# Editing a nanobody against a RelE/ParE family toxin

The surface this nanobody covers is a helical face, with a neighbouring loop, on a type II toxin-antitoxin RelE/ParE family toxin from Actinomycetes. Several arginines project from it, with small residues and a tryptophan among them.

Target sequence: MALSFDPEAAERWKSLCASDKPYERAVRAAVGTVLRRLDQAPELHRVGAIQFGTTPTTWARTVDAGLGADWIVIWTTETEREIRILRIEPTPSL

Starting nanobody: QVQLAETGGGLVQPGGARTLSCAASESINSIDLMGWYRQAPGKPRELVAEIIPDGFTNYGDSLKGRFTISRDNAANTVNLQMNNLAPEDTALYYCNALAVRGRKPDDYWGQGTQVTVSS

Computed backbone of the complex, before any changes:
């Protein structure tokens, strides 16, 4: 139920949480929504997420912080109880 | 435009408690991020606590154990419970709302409410 973070994701998240810039605050609100829902009900929040055929399964979801699908959250689900946040980063050019 | 009205400031004894409330002119469910900042004289403004509609919270460093942010949907307020107050907590406390509308986030601030912790 508690999320774990890979080092790069943890560092990015800490930086977003410390920023007072309006855009970065919007990013952490949008990412925070994904993280909150993963922590509370991980099985229900995979709808619409991109699934990769890795072992363990990897999921990705874009979020909109004001520029349309600006950022992406990438996580893995070894079990319903074990979610690891792999990446939180700006979305590659779409 | 979102308008924000803070209440609950004032004088408090060290070790005391106080609750600040921020009323918003729009539904707090339509605002992407709401929270509290504080600024003491001669110091930069700093984040105290913030909350999103889904309930995720973020706190300034070393404040999490003493301060709690919450939403009251019925009153349409975001509230800050402050416990075990110390003189270092003396500051002007501002409510903030951030709404993503179209191309960029819009940032709104209240006028602030003073909290003074006396010796």
């Amino acid at each position: 139920m508690a999320l774990s973070f890979d080092p790069e994701a943890a560092e990015r998240w800490k930086s977003l949480c410390a920023s007072d810039k309006p855009y970065e605050r919007a990013v952490r609100a949008a990412v925070g929504t994904v993280l909150r829902r993963l922590d509370q009900a991980p099985e229900l929040h995979r709808v619409g997420a991109i699934q990769f055929g890795t072992t363990p399964t990897t999921w990705a979801r874009t979020v909109d912080a004001g520029l349309g699908a600006d950022w992406i959250v990438i996580w893995t689900t070894e079990t319903e109880r074990e979610i690891r946040i792999l990446r939180i980063e700006p979305t590659p050019s779409l | 435009q979102v308008q924000l009205a803070e209440t609950g400031g004032g004088l408090v004894q060290p070790g005391g408690a106080r609750t600040l409330s921020c009323a918003a002119s729009e539904s707090i469910n339509s605002i992407d991020l709401m929270g509290w900042y504080r600024q003491a004289p001669g110091k930069p403004r700093e984040l105290v606590a913030e909350i999103i509609p889904d309930g995720f919270t973020n706190y300034g460093d070393s404040l999490k154990g003493r301060f709690t942010i919450s939403r009251d949907n019925a009153a349409n307020t975001v509230n800050l419970q402050m416990n075990n107050l110390a003189p270092e907590d003396t500051a002007l406390y501002y409510c903030n709302a951030l709404a993503v509308r179209g191309r960029k986030p819009d940032d709104y601030w209240g006028q602030g409410t003073q909290v003074t912790v006396s010796s």

Residues are numbered sequentially along each chain, without an antibody numbering scheme. All structures and changes in binding are computed, and none has been checked by measurement.

At the start, the binder's Y37, N96 and D107 make polar contacts with target R25, while its E50 and D54 pair with target R28 and R37. Binder L33, I52, F56, L98 and P105 rest against the helices. Every edit is to the binder, and each mutant is compared with the running best, initially this starting design.

## D54Q

Is D54Q an improvement over the running best? No, it is a predicted step backward.

In CDR2, D54 forms a salt bridge with target R37 and a backbone hydrogen bond with target R36. Glutamine keeps the hydrogen bond and leans on target T33 and R36, but the salt bridge goes, as does binder F56's contact with target G32. A negative charge probably suits this pair of arginines better than a neutral amide.

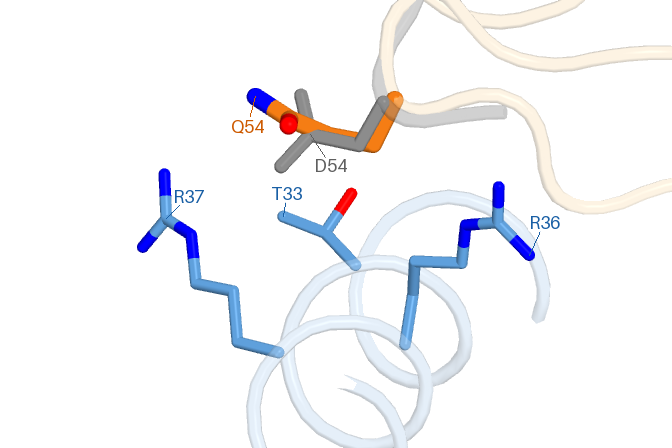
D54Q beside target T33, R36 and R37, with the old side chain gray, the new one orange and the target's residues blue. Throughout, dashed lines are the polar contacts of just the one model drawn; some don't hold up in repeat predictions, and the text doesn't count them.

## E50L

What would you expect from E50L? Expect much weaker binding, according to the prediction.

E50, in CDR2, makes a salt bridge with target R28, and the leucine mutant cannot be placed reliably on the target. Leucine offers neither charge nor hydrogen bonds, so it plausibly leaves the arginine without a partner.

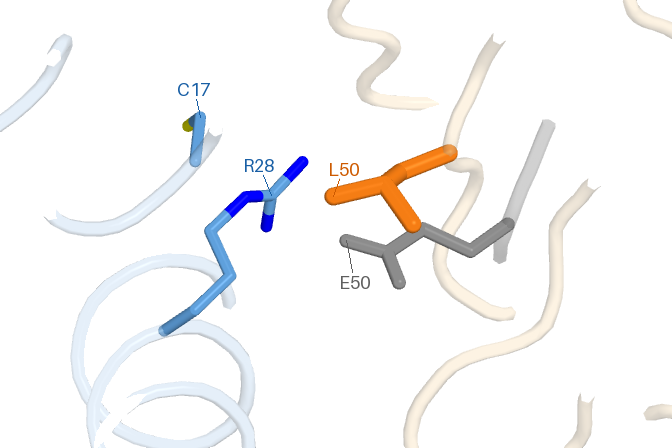
E50L with target C17 and R28.

## R103T

Can the R103T mutant out-bind the running best? No, it is predicted to fall far short.

R103, in CDR3, only grazes target G66 and L67, yet with threonine no dependable binding arrangement emerges. Such light contacts do not explain so large a loss. A short, branched side chain might alter the shape of CDR3.

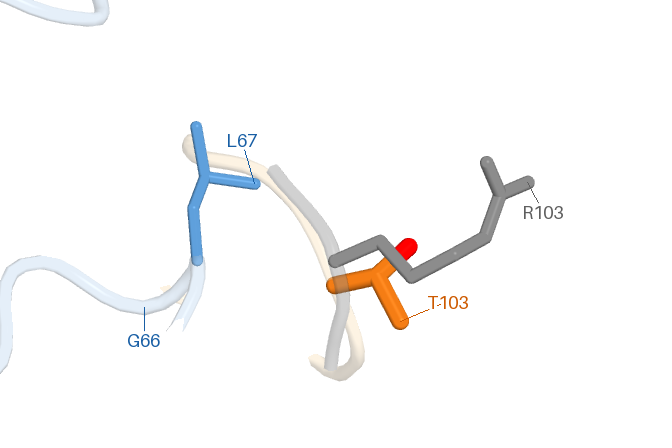
R103T with target G66 and L67.

## I52L, L98Q and P105L

Is binding preserved with I52L, L98Q and P105L together? No, predicted binding is greatly reduced.

I52 in CDR2 lies against target A29, G32 and T33. In CDR3, L98 covers target P22, R25 and A26, and P105 also meets P22. The mutant's position on the target is uncertain. Reshaping one hydrophobic contact, making another polar and removing a rigid proline could each do harm, so no single edit can be blamed.

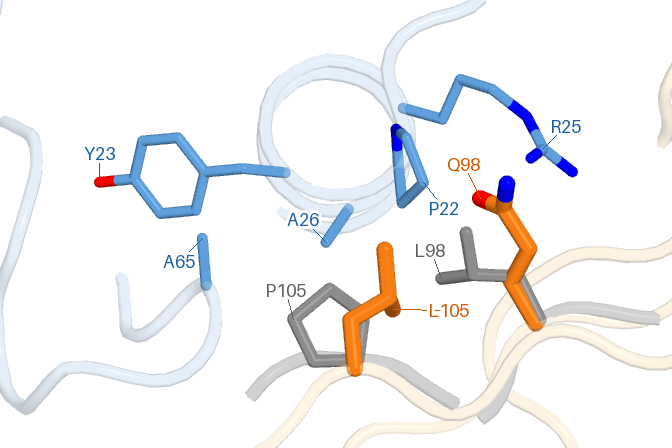
P105L and L98Q, laid onto the earlier design's pose, with target P22, Y23, R25, A26 and A65.

## D107G

Does D107G improve on the running best? No, it is a large step backward in the prediction.

D107, in CDR3, forms a salt bridge with target R25, and the glycine mutant yields no trustworthy complex. Glycine removes the whole side chain and loosens the backbone, so this result alone cannot show that charge is what matters.

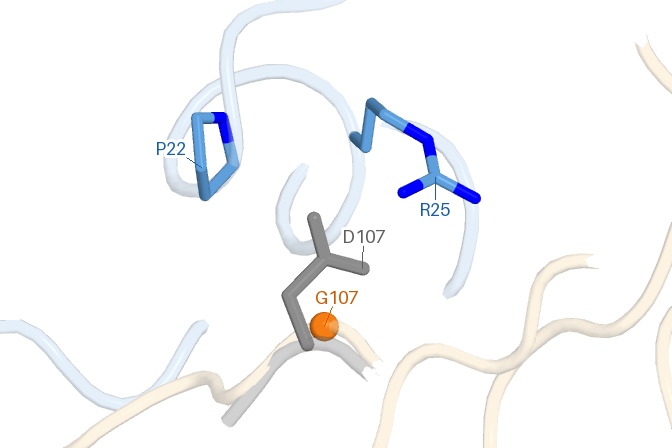
D107G with target P22 and R25.

## I52F, V100D and G102R

What would you expect from combining I52F, V100D and G102R? Expect far weaker binding, as modelled.

Before the edits, I52 sits against target A29, G32 and T33. In CDR3, V100 brushes target A26, A65 and G66, and G102 has no steady contact. Afterward, the binder has no convincing placement. Phenylalanine may crowd the helix, or aspartate may be ill suited to nonpolar neighbours, but the three effects cannot be separated.

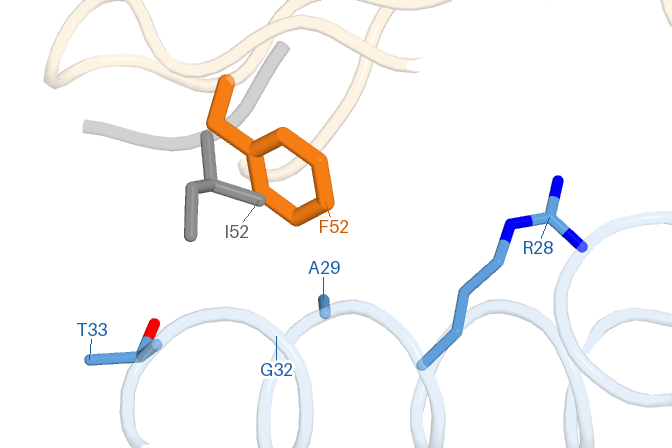
I52F with target R28, A29, G32 and T33.

## F56W

Can F56W out-bind the running best? Yes, it is predicted to.

F56, in CDR2, contacts target W13, G32 and R36. Tryptophan keeps W13 and G32 and trades R36 for C17 and R28. Its broader ring probably covers more of the shallow surface around G32, which has no side chain. F56W is carried forward.

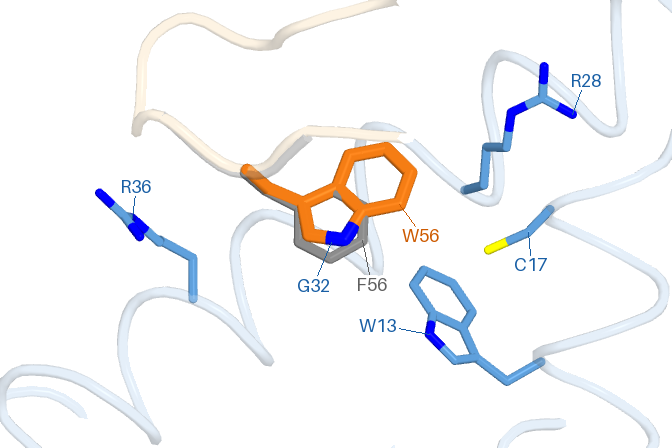
F56W with target W13, C17, R28, G32 and R36.

## G55S

Is binding preserved in the G55S mutant? No, the computed binding is reduced.

Glycine and serine at this CDR2 position both make only glancing contact with target R36, and binder R103 gains a contact with target L67. Nothing in these contacts accounts for the decline. Glycine stays.

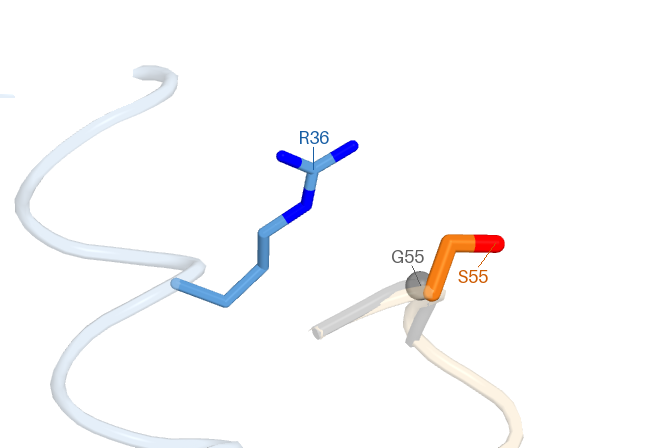
G55S with target R36.

## N29D, D32N and G102R

Is the mutant with N29D, D32N and G102R an improvement? Yes, a predicted improvement.

In CDR1, binder position 29 has no steady target contact in either form, and position 32 skims target A29 in both. In CDR3, G102 grazes target G66, whereas R102 holds no lasting contact.

The gains appear elsewhere: binder V100 settles against target G66 and L67, and binder R103 against L67. This suggests an indirect effect on how CDR3 sits, though no single edit can be credited. All three are carried forward.

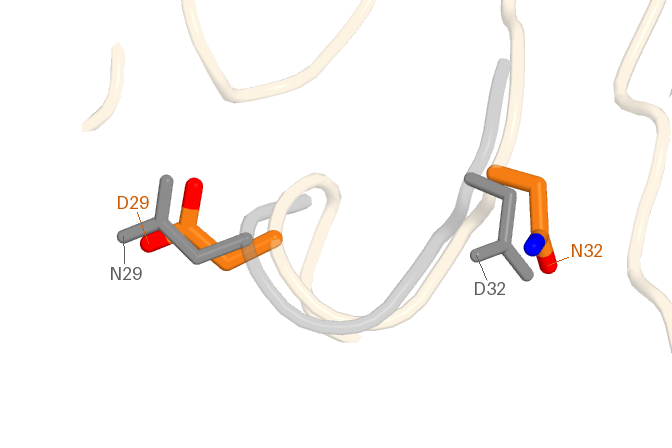
D32N and N29D, with no target residue close enough to be drawn.

## I52T

What would you expect from I52T? Expect stronger binding, by the prediction.

In the running best, I52 touches target A29 and T33, while threonine touches only A29. Its neighbours gain, however. Binder D54 adds a salt bridge to target R36, binder G55 forms a backbone hydrogen bond to the same arginine, and binder W56 reaches target A29.

The smaller side chain may let CDR2 settle closer to the helix. That would fit the losses with leucine and phenylalanine here, although both came with other edits. I52T is carried forward.

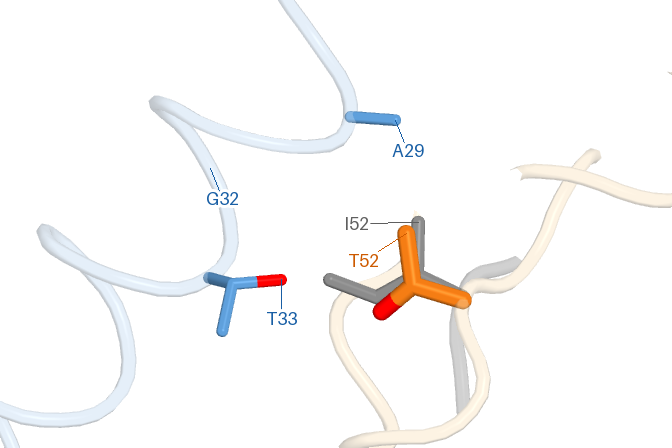
I52T with target A29, G32 and T33.

## G55L

Can G55L out-bind the running best? No, the prediction is about a tie.

Leucine retains glycine's backbone hydrogen bond to target R36 and adds side-chain contact with it, but binder D54 loses its salt bridge to that arginine. The gain and loss may cancel. Although serine fared worse in an earlier design, this position evidently can hold a side chain. Glycine is retained.

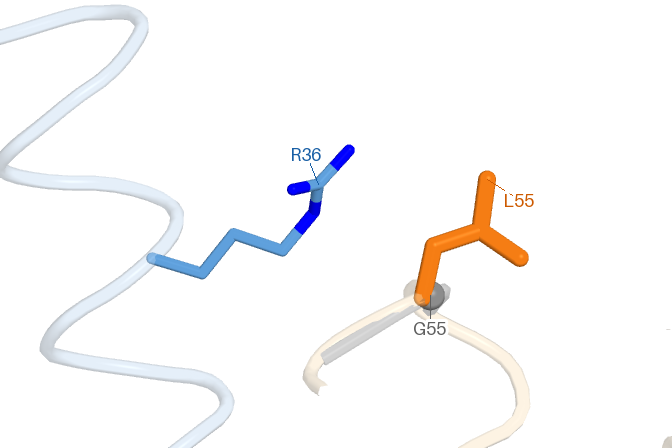
G55L with target R36.

## N96W

Is binding preserved with N96W? No, it is predicted to be reduced.

N96, in CDR3, hydrogen-bonds to target R25, whereas tryptophan only rests against it. Binder W56, L98 and R103 also lose their contacts with target A29, P22 and G68, respectively. The bulky ring probably shifts the binder as well as removing a polar partner for the arginine.

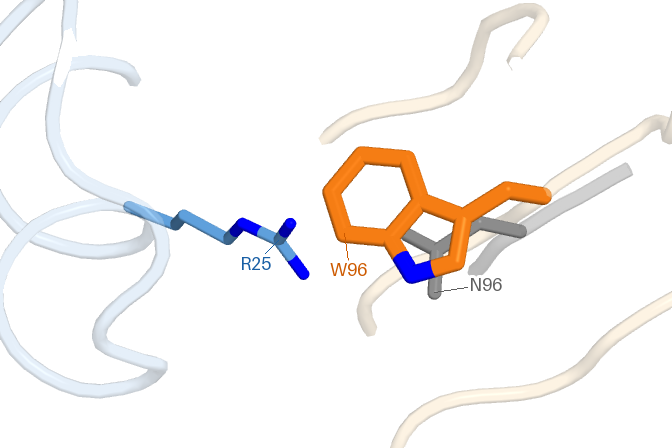
N96W with target R25.

## D107T

Is D107T an improvement over the running best? No, it is on par in the prediction.

Threonine gives up the salt bridge to target R25 and touches target P22 instead. Meanwhile, binder E50 gains a salt bridge to R25, and framework residue Y37 presses against that arginine. These contacts may compensate, so the charge at 107 appears replaceable here. The earlier loss with glycine may owe more to flexibility or the missing side chain. D107 stays.

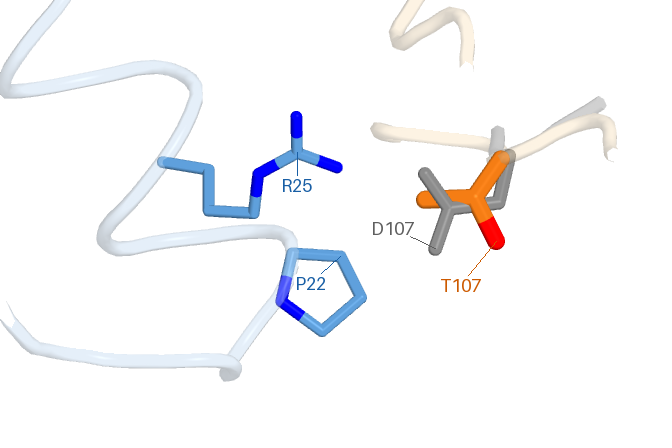
D107T with target P22 and R25.

## W56M

What would you expect from W56M? Expect weaker binding, as computed.

W56 now spans target W13, R28, A29, G32 and R36, of which methionine keeps only G32 and R36. Being hydrophobic seems insufficient, since a thin, flexible chain cannot cover the same area as a flat ring.

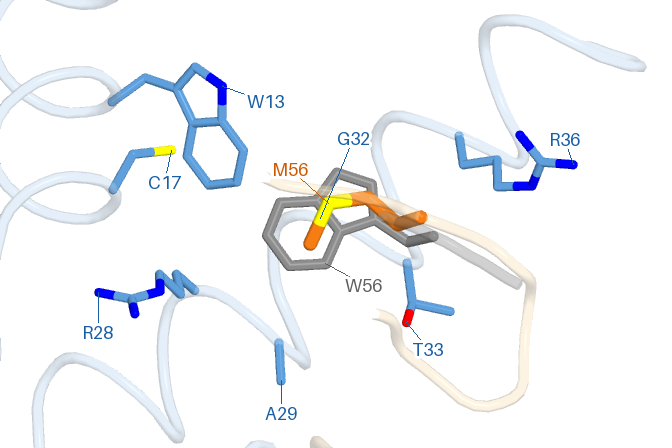
W56M with target W13, R28, A29, G32 and R36 among the residues drawn.

## D107W

Can D107W out-bind the running best? No, its predicted binding falls far short.

The edit removes the group that pairs with target R25, and the mutant has no reliable bound position. Because threonine is tolerated, lost charge alone is an unlikely explanation. Tryptophan is probably too large for the space near target P22 and R25.

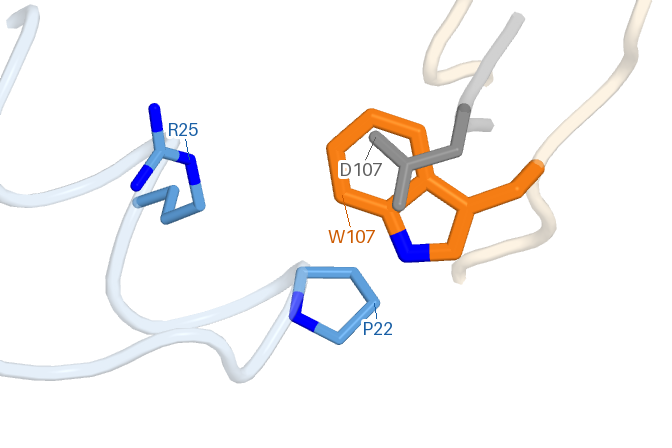
D107W with target P22 and R25.

## W56S

Is binding preserved in the W56S mutant? No, modelled binding is reduced.

Serine adds a hydrogen bond to the backbone of target G32 and stays in contact with G32 and R36, but loses target W13, R28 and A29. The new bond apparently cannot repay the lost coverage, consistent with tryptophan also outdoing phenylalanine and methionine.

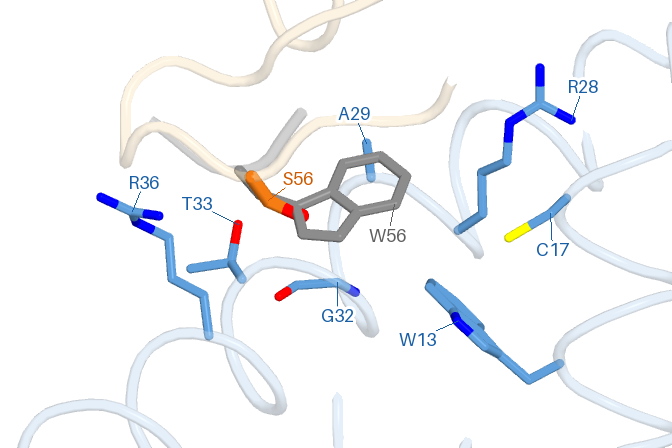
W56S with target W13, R28, A29, G32 and R36 among the residues drawn.

## The overall best design

The best design carries N29D, D32N, I52T, F56W and G102R. It is predicted to bind far better than the start, with a confidently modelled interface.

Final nanobody: QVQLAETGGGLVQPGGARTLSCAASESIDSINLMGWYRQAPGKPRELVAEITPDGWTNYGDSLKGRFTISRDNAANTVNLQMNNLAPEDTALYYCNALAVRRRKPDDYWGQGTQVTVSS

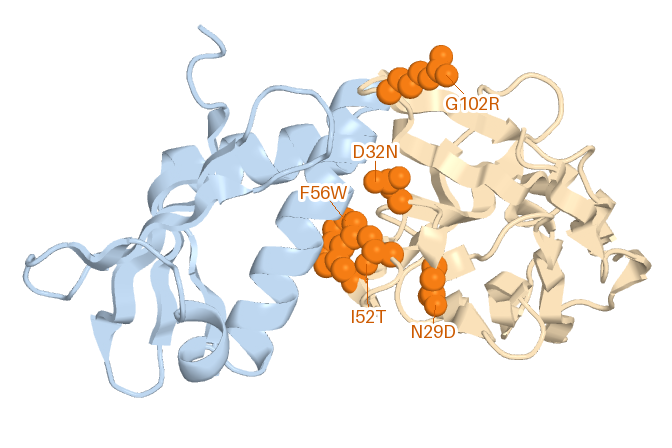
The whole final complex, with the target pale blue, the binder pale orange and the side chains that differ from the start as orange spheres.

## What this target wants

The predictions favor polar partners for the target's arginines: acidic side chains at binder 50 for R28 and at 54 for R36 and R37, and a compact hydrogen-bonding residue at 96 for R25. Binder Y37 and D107 also serve R25, though threonine does about as well at 107.

Along the helices, they favor tryptophan at binder 56, reaching from target W13 to R36, and the smaller threonine at 52 against target A29. Binder L33, L98, V100 and P105 supply further nonpolar contact, but none was tested alone. Arginine is strongly preferred to threonine at binder 103, beside the target's loop.

The predictions argue against removing the acids at 50 and 54, shrinking 56, placing serine at 55 or glycine at 107, and putting tryptophan at 96 or 107, close to target R25.